# Varying a nanobody against a Biomphalaria PB1 domain

The nanobody covered a surface of β-strands and neighbouring turns, where nonpolar side chains lay among charged ones. The target was a PB1 domain-containing protein from Biomphalaria.

Target sequence: MSRVAETDRNGIHILLRYNGEDYEYLLQESHFSSSTFKVKDLISKILNELEESQLNHILVIKKEDNTELVMNGESLLSLYHETLQESVYVEIRSQTINSGTSN

Starting binder: DVQLQASGGGSVQAGGSLRLSCVASQNIASIEVMGWYRQVPGSQRERVALISGSVSVYAGSVEGRFTISRDNAKNSIYLQMNNLKPEDSAVYYCRAYLSNSYWGQGTQVTVSS

Modelled complex:
């Protein structure tokens, strides 16, 4: 019998912003309880699901006070648990600079 | 600036339903994210639901019981609250996110067992 972890249905449902569009995304509780799961691991997981390049992306939390927090890729995801619960959205943002034209 | 007016609170027995409304002073089609929050005295205000376009997210404690919706023609968002529990008793606030964050005045929901 295949029982996908019922704990993986629990977690934080966020608005994930990618290229100006918002998506429902579940941040799994198992990742918050992990002593090894880092922000960079979440970035890789999201990029794989989006079929995007694994390079030059960051996660940015839009906080309730309207400020932004860039998540540190080397930090455990669990360190951001409360901030993520209070997020307006979380954006996966490319660090690629548009060359050739400025506007 | 956006002004928000929340209404629809009241008293209901456990298992009952209420529908909250929040009317905005400007066209909500231009507001990227709106939401509902609730607060019990002595506690931090907690997120209940957010809506962005047609995408909505919910706190785990209300999933399957509450539904956020928007009606751009009426400049309103709603929170349909079904199967209410005493733990849902709180002051409910609506919120709009633009370049700044704006809050409505609260509406009291009281659920008796």
């Amino acid at each position: 019998m295949s029982r996908v972890a019922e704990t993986d249905r629990n977690g934080i449902h966020i608005l994930l912003r990618y290229n100006g569009e918002d998506y429902e995304y579940l941040l799994q509780e198992s990742h918050f309880s992990s002593s090894t799961f880092k922000v960079k691991d979440l970035i890789s997981k999201i990029l794989n699901e989006l079929e995007e390049s694994q390079l030059n992306h960051i996660l940015v939390i839009k906080k309730e006070d309207n400020t932004e927090l860039v998540m540190n890729g080397e930090s455990l995801l669990s360190l951001y648990h409360e901030t993520l619960q209070e997020s307006v959205y979380v954006e996966i943002r490319s660090q690629t600079i548009n060359s050739g034209t400025s506007n | 600036d956006v002004q928000l007016q929340a209404s629809g609170g009241g008293s209901v027995q456990a298992g009952g339903s209420l529908r909250l409304s929040c009317v905005a002073s400007q066209n909500i089609a231009s507001i990227e994210v709106m939401g509902w929050y609730r607060q019990v005295p002595g506690s931090q205000r907690e997120r209940v639901a957010l809506i962005s376009g047609s995408v909505s997210v919910y706190a785990g404690s209300v999933e399957g019981r509450f539904t956020i919706s928007r009606d751009n023609a009426k400049n309103s968002i709603y929170l349909q609250m079904n199967n209410l529990k005493p733990e849902d008793s709180a002051v409910y606030y609506c919120r709009a996110y633009l370049s700044n964050s704006y809050w409505g005045q609260g509406t009291q929901v009281t659920v008796s067992s």

All structures and binding effects were computed, not measured, and could be mistaken. Numbering runs sequentially along each chain, rather than by an antibody scheme. Each candidate carried binder replacements and was compared with the working design, the best so far.

## Candidate 1

Leu50 to Phe and Tyr97 to His changed two residues resting on target Val88, with Leu50 also touching target Leu15. Predicted affinity fell sharply. No reliable arrangement emerged, so neither replacement could be singled out.

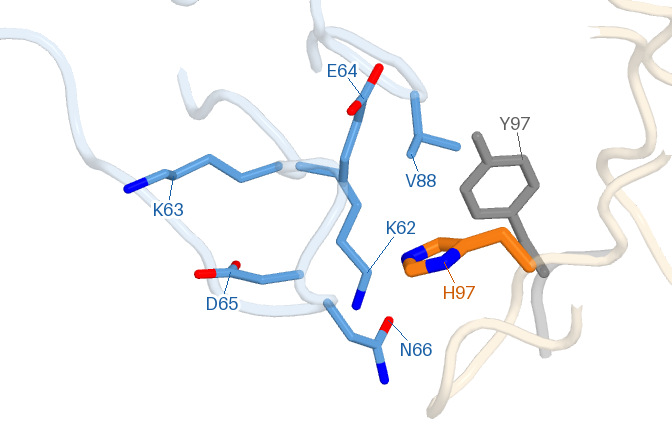
Tyr97 to His, overlaid on the earlier complex near target Glu64 and Val88, with the old side chain gray, the new orange and the target blue. Each close-up shows one of several predicted models, with close polar atoms joined by dashes; only those that persist from model to model count as bonds in the text.

## Candidate 2

Ser52 to Asn altered a CDR2 residue that touched target Leu15 and hydrogen-bonded to target Asp22. Modelled engagement was greatly reduced. The binder's placement became uncertain; perhaps the larger amide could not fit where the hydroxyl had.

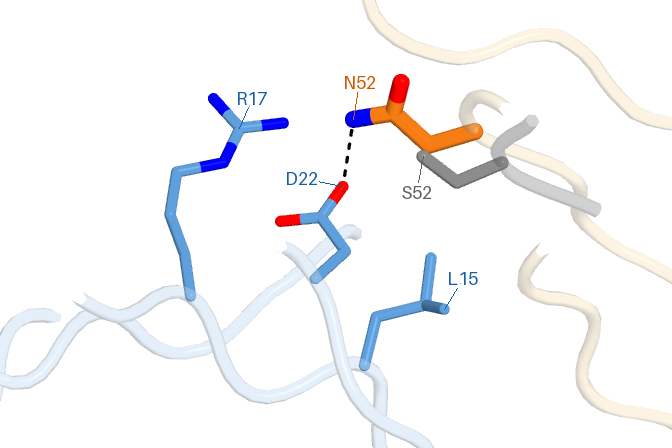
Ser52 to Asn beside target Leu15, Arg17 and Asp22.

## Candidate 3

Ser52 to Gln and Tyr97 to His changed the partners of target Asp22 and Val88, respectively. Predicted binding was much lower. Without a dependable structure, crowding at binder position 52 remained only a possibility.

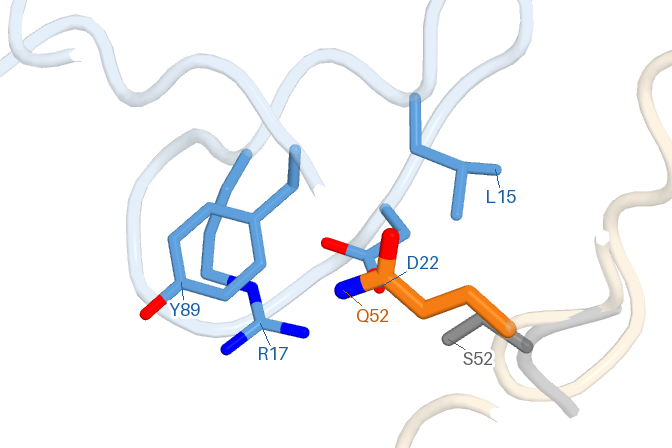
Ser52 to Gln, overlaid on the earlier complex near target Leu15, Arg17 and Asp22.

## Candidate 4

Ser52 to Lys replaced the hydroxyl bonded to target Asp22, while Tyr58 to Trp enlarged a residue grazing target His13. The modelled complex was far less stable. Lysine could in principle pair with aspartate, but no trustworthy geometry supported that here.

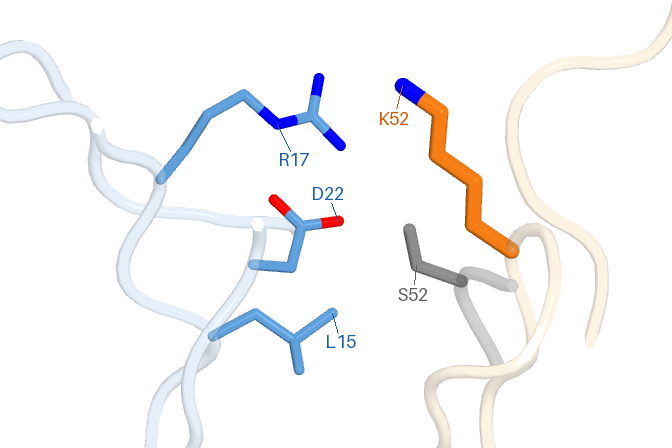
Ser52 to Lys beside target Leu15, Arg17 and Asp22.

## Candidate 5

Val33 to Thr and Leu50 to Phe changed two residues lying against target Leu15 and Val88. The prediction was a large loss of binding. Docking was unresolved; added polarity, added bulk or both may have disturbed this nonpolar patch.

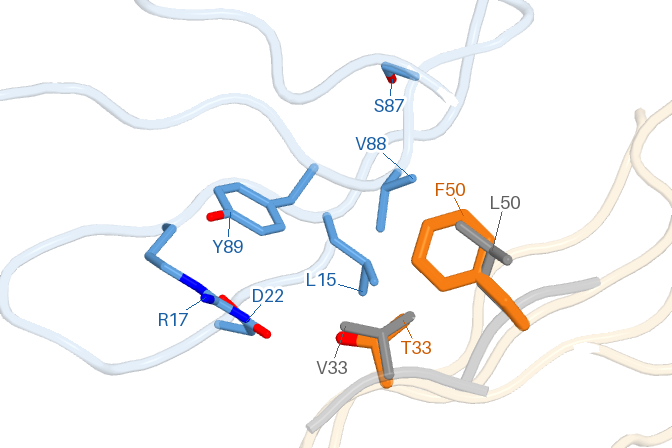
Val33 to Thr and Leu50 to Phe, overlaid on the earlier complex near target Leu15 and Val88.

## Candidate 6

Leu50 to Phe put a ring at the contact with target Leu15 and Val88, and Tyr58 to Phe trimmed a residue skimming target His13. The pair probably impaired predicted binding. Again no firm placement emerged to explain why.

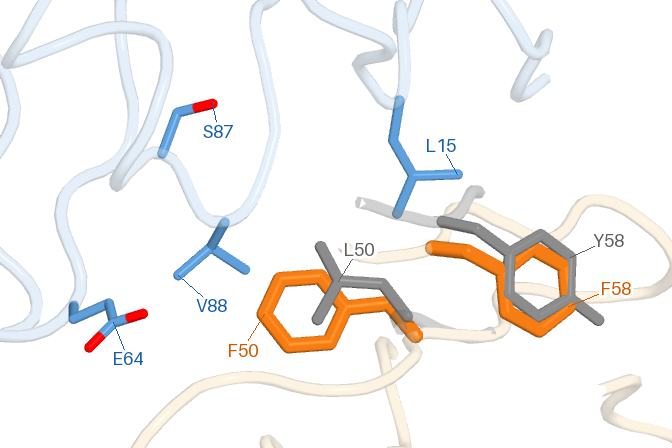
Leu50 to Phe and Tyr58 to Phe, shown with target Leu15 and Val88.

## Candidate 7

Ser52 to Phe removed the hydroxyl bonded to target Asp22, and Val55 to Ile enlarged a residue spanning target Leu15, Asp22, Tyr23 and Glu24. Computed affinity decreased steeply. The structure was unreliable, though overcrowding in CDR2 seemed plausible.

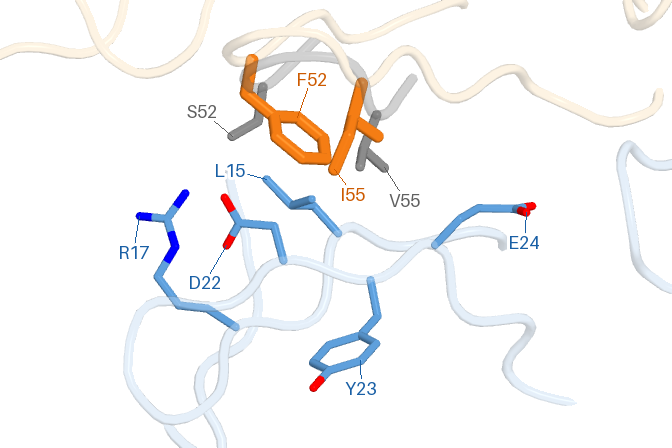
Ser52 to Phe and Val55 to Ile near target Leu15, Asp22 and Glu24.

## Candidate 8

Ser101 to Thr added a methyl group to a CDR3 residue brushing target Glu64. Predicted engagement was comparable. Threonine hydrogen-bonded to that glutamate's backbone, apparently to little advantage, and the starting binder remained the working design.

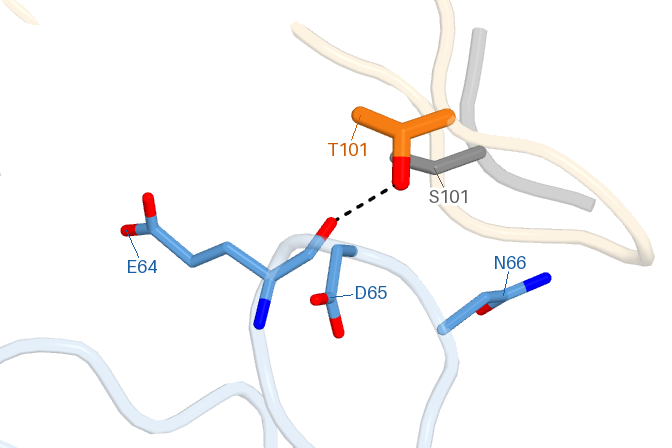
Ser101 to Thr beside target Glu64, Asp65 and Asn66.

## Candidate 9

Glu32 to Asp shortened the CDR1 residue forming a salt bridge with target Arg17. Modelled binding was higher, and the replacement was kept. The bridge persisted, and a shorter, less flexible side chain may have cost less to immobilize.

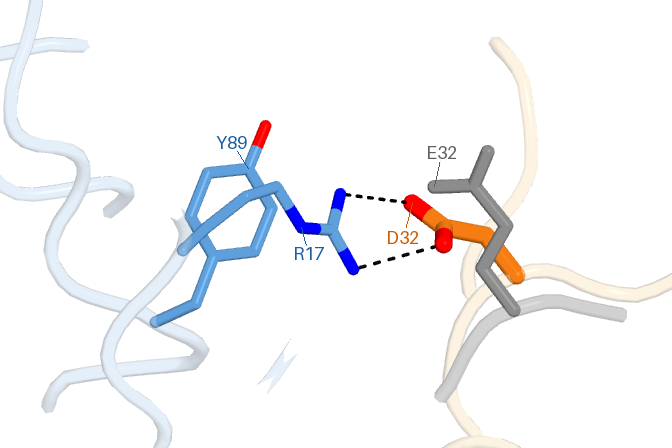
Glu32 to Asp near target Arg17 and Tyr89.

## Candidate 10

Ser56 to Ala and Tyr97 to Phe each removed a hydroxyl, the first at a faint contact with target Glu24, the second against target Glu64 and Val88. The predicted complex was more stable, and both were carried forward.

Those contacts persisted. Target Glu64 gained a hydrogen bond from binder Tyr37 and a salt bridge from binder Arg47, but lost its backbone bond to binder Arg95. This rearrangement may have helped, although neither replacement was tested alone.

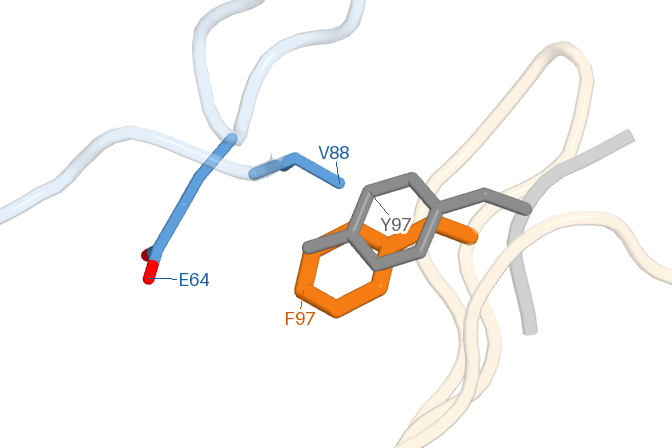
Tyr97 to Phe against target Glu64 and Val88.

## Candidate 11

Ala29 to Gly changed a residue without lasting target contact, and Phe97 to Tyr restored the hydroxyl near target Glu64 and Val88. The calculation pointed to reduced binding. Tyrosine packed similarly, but binder Arg47 lost its bridge to target Glu64. Either the hydroxyl or glycine's flexibility could have contributed.

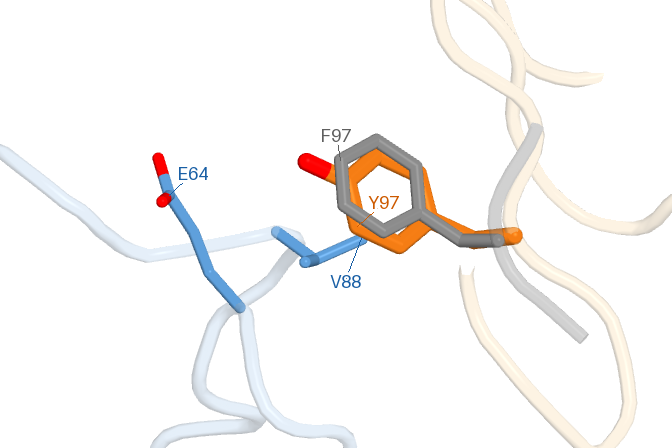
Phe97 to Tyr against target Glu64 and Val88.

## Candidate 12

Asp32 to Leu removed the charge paired with target Arg17, and Tyr58 to Asn shrank a residue grazing target His13. The predicted impairment was severe. The binder shifted, leaving Leu32 loosely near target His13, Ile14, Leu84 and Ser87, and Asn58 without a steady partner. The lost salt bridge may have been an anchor, though it was not tested separately.

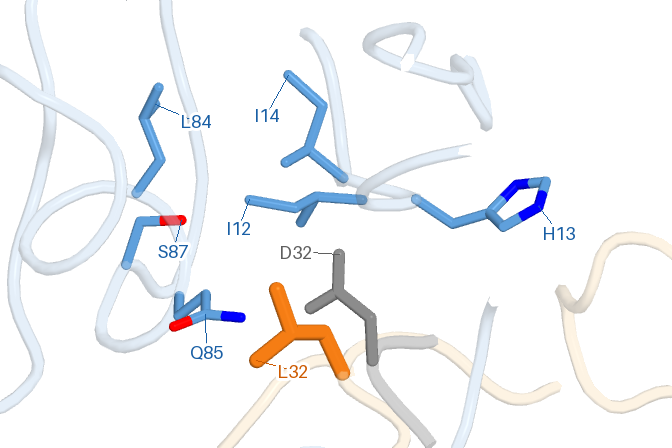
Asp32 to Leu near target His13, Ile14, Leu84 and Ser87, with the old binder overlaid on the new arrangement.

## Candidate 13

Val33 to Trp enlarged a contact with target Leu15 and Val88, while Ser52 to Asn replaced a residue now hydrogen-bonded to target Arg17 and Asp22. Expected affinity dropped heavily. No credible complex emerged, and Asn52 alone had already produced a similar result.

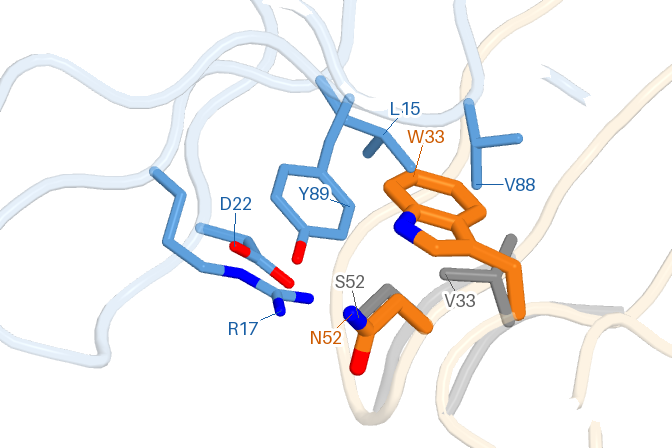
Val33 to Trp and Ser52 to Asn, overlaid on the earlier complex near target Leu15, Asp22 and Val88.

## Candidate 14

Tyr58 to His altered a light contact with target His13, and Arg95 to Tyr removed a CDR3 salt bridge to target Glu64. Predicted engagement improved, making this the working design.

Binder His58 remained peripheral, while Tyr95 lay against target Glu64 and Val88. Binder Tyr37 and Arg47 gave up their polar links to target Glu64 and bonded to the target backbone, at Glu86 and at His13 and Gln85, respectively. Packing and backbone bonds may have outweighed the lost charge pairs, but credit belonged to the replacements jointly.

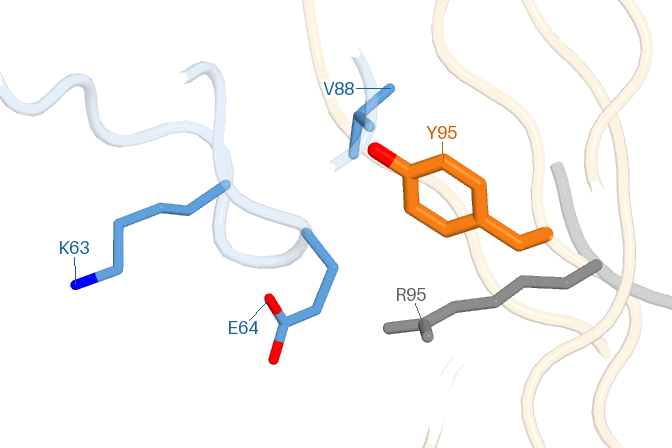
Arg95 to Tyr near target Lys63, Glu64 and Val88.

## Candidate 15

Phe97 to Val removed a ring that now rested on target Lys62 and Tyr89. Computed binding held steady, and phenylalanine was retained. Valine only skimmed target Lys62, Asn66 and Val88, but new bonds from binder Tyr95 and Ser99 to target Glu64 and Asn66, respectively, may have compensated.

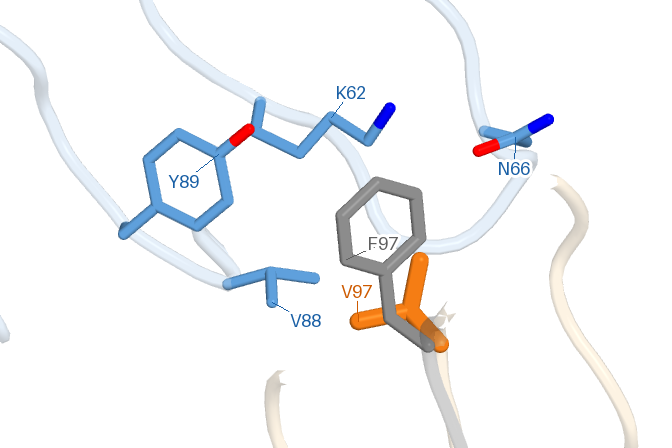
Phe97 to Val near target Lys62, Asn66, Val88 and Tyr89.

## Candidate 16

Ala56 to Ser changed a marginal contact with target Glu24, and Tyr95 to Arg removed the ring against target Glu64 and Val88. The modelled complex was less stable. Ser56 stayed marginal and arginine regained its salt bridge, but the Val88 contact disappeared, as did bonds from binder Tyr37 and Arg47 to target Glu86. The bridge apparently could not offset these losses.

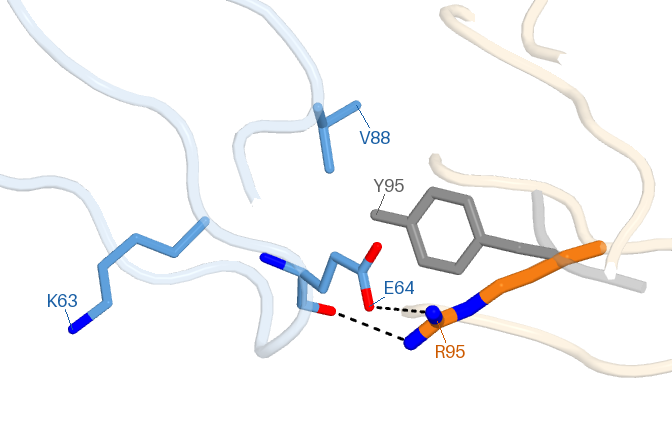
Tyr95 to Arg near target Lys63, Glu64 and Val88.

## Candidate 17

Tyr95 to Gln and Phe97 to Leu removed the rings contacting target Glu64 and Val88, and target Lys62 and Tyr89, respectively. The pair was predicted to reduce binding. Glutamine bonded to the backbone of target Glu64, and leucine met target Lys62, Asn66 and Val88. Binder Tyr37 and Arg47 lost bonds to the target backbone and binder Glu63 approached the like-charged target Glu24, possibly explaining the decline.

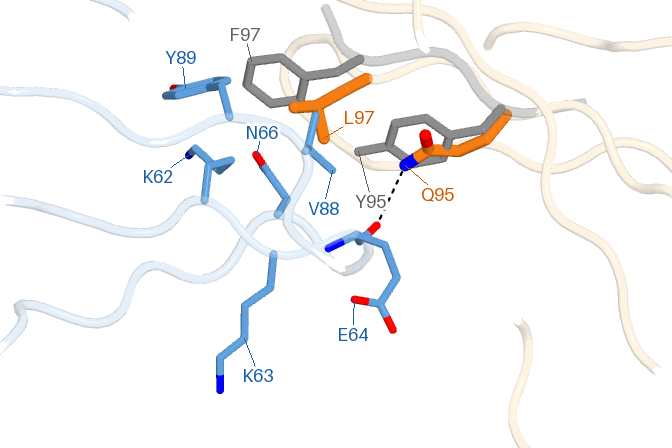
Tyr95 to Gln and Phe97 to Leu near target Lys62, Glu64, Val88 and Tyr89.

## Candidate 18

Leu50 to Tyr enlarged the side chain against target Leu15 and Val88. The model indicated a probable impairment. Tyrosine kept both contacts, but binder Tyr37 exchanged its backbone bond to target Glu86 for a bond to target Glu64. The ring may have been too bulky, consistent with the Phe50 candidates.

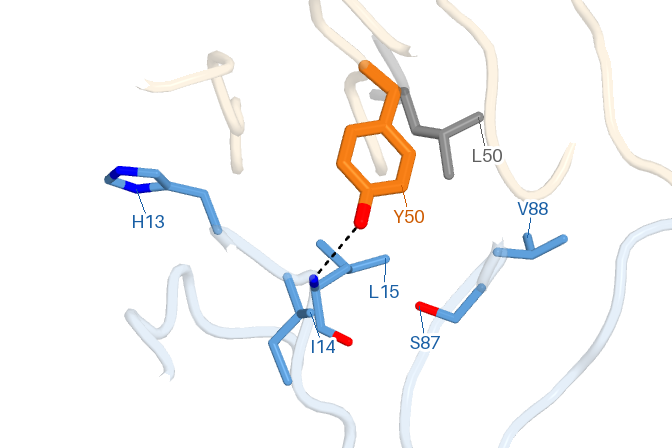
Leu50 to Tyr near target His13, Leu15 and Val88.

## What the target favored

Candidate 14 was the best overall, carrying Glu32 to Asp, Ser56 to Ala, Tyr58 to His, Arg95 to Tyr and Tyr97 to Phe. It had a confidently modelled interface and far better predicted binding than the start.

Final binder: DVQLQASGGGSVQAGGSLRLSCVASQNIASIDVMGWYRQVPGSQRERVALISGSVAVHAGSVEGRFTISRDNAKNSIYLQMNNLKPEDSAVYYCYAFLSNSYWGQGTQVTVSS

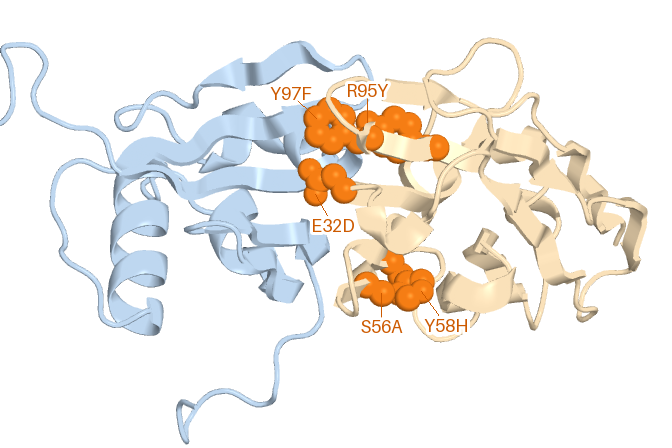
The final complex, with the target pale blue, the binder pale orange and the replaced side chains as orange spheres.

The predictions favored modest aliphatic side chains, binder Val33 and Leu50, over target Leu15 and Val88, with binder Val55 and Val57 also covering Leu15. They favored a short acid at binder position 32 facing target Arg17, and serine at 52 bonding to target Asp22.

Binder framework residues Tyr37 and Arg47, never varied, supplied bonds to the target backbone. Tyrosine at binder position 95 appeared to suit target Glu64 and Val88, although it was only tested alongside other replacements. Position 97 accepted phenylalanine or valine.

The predictions argued against rings at binder position 50 and anything larger than serine at 52. On evidence from paired replacements only, they also discouraged polarity or bulk at 33 and losing the charge at 32.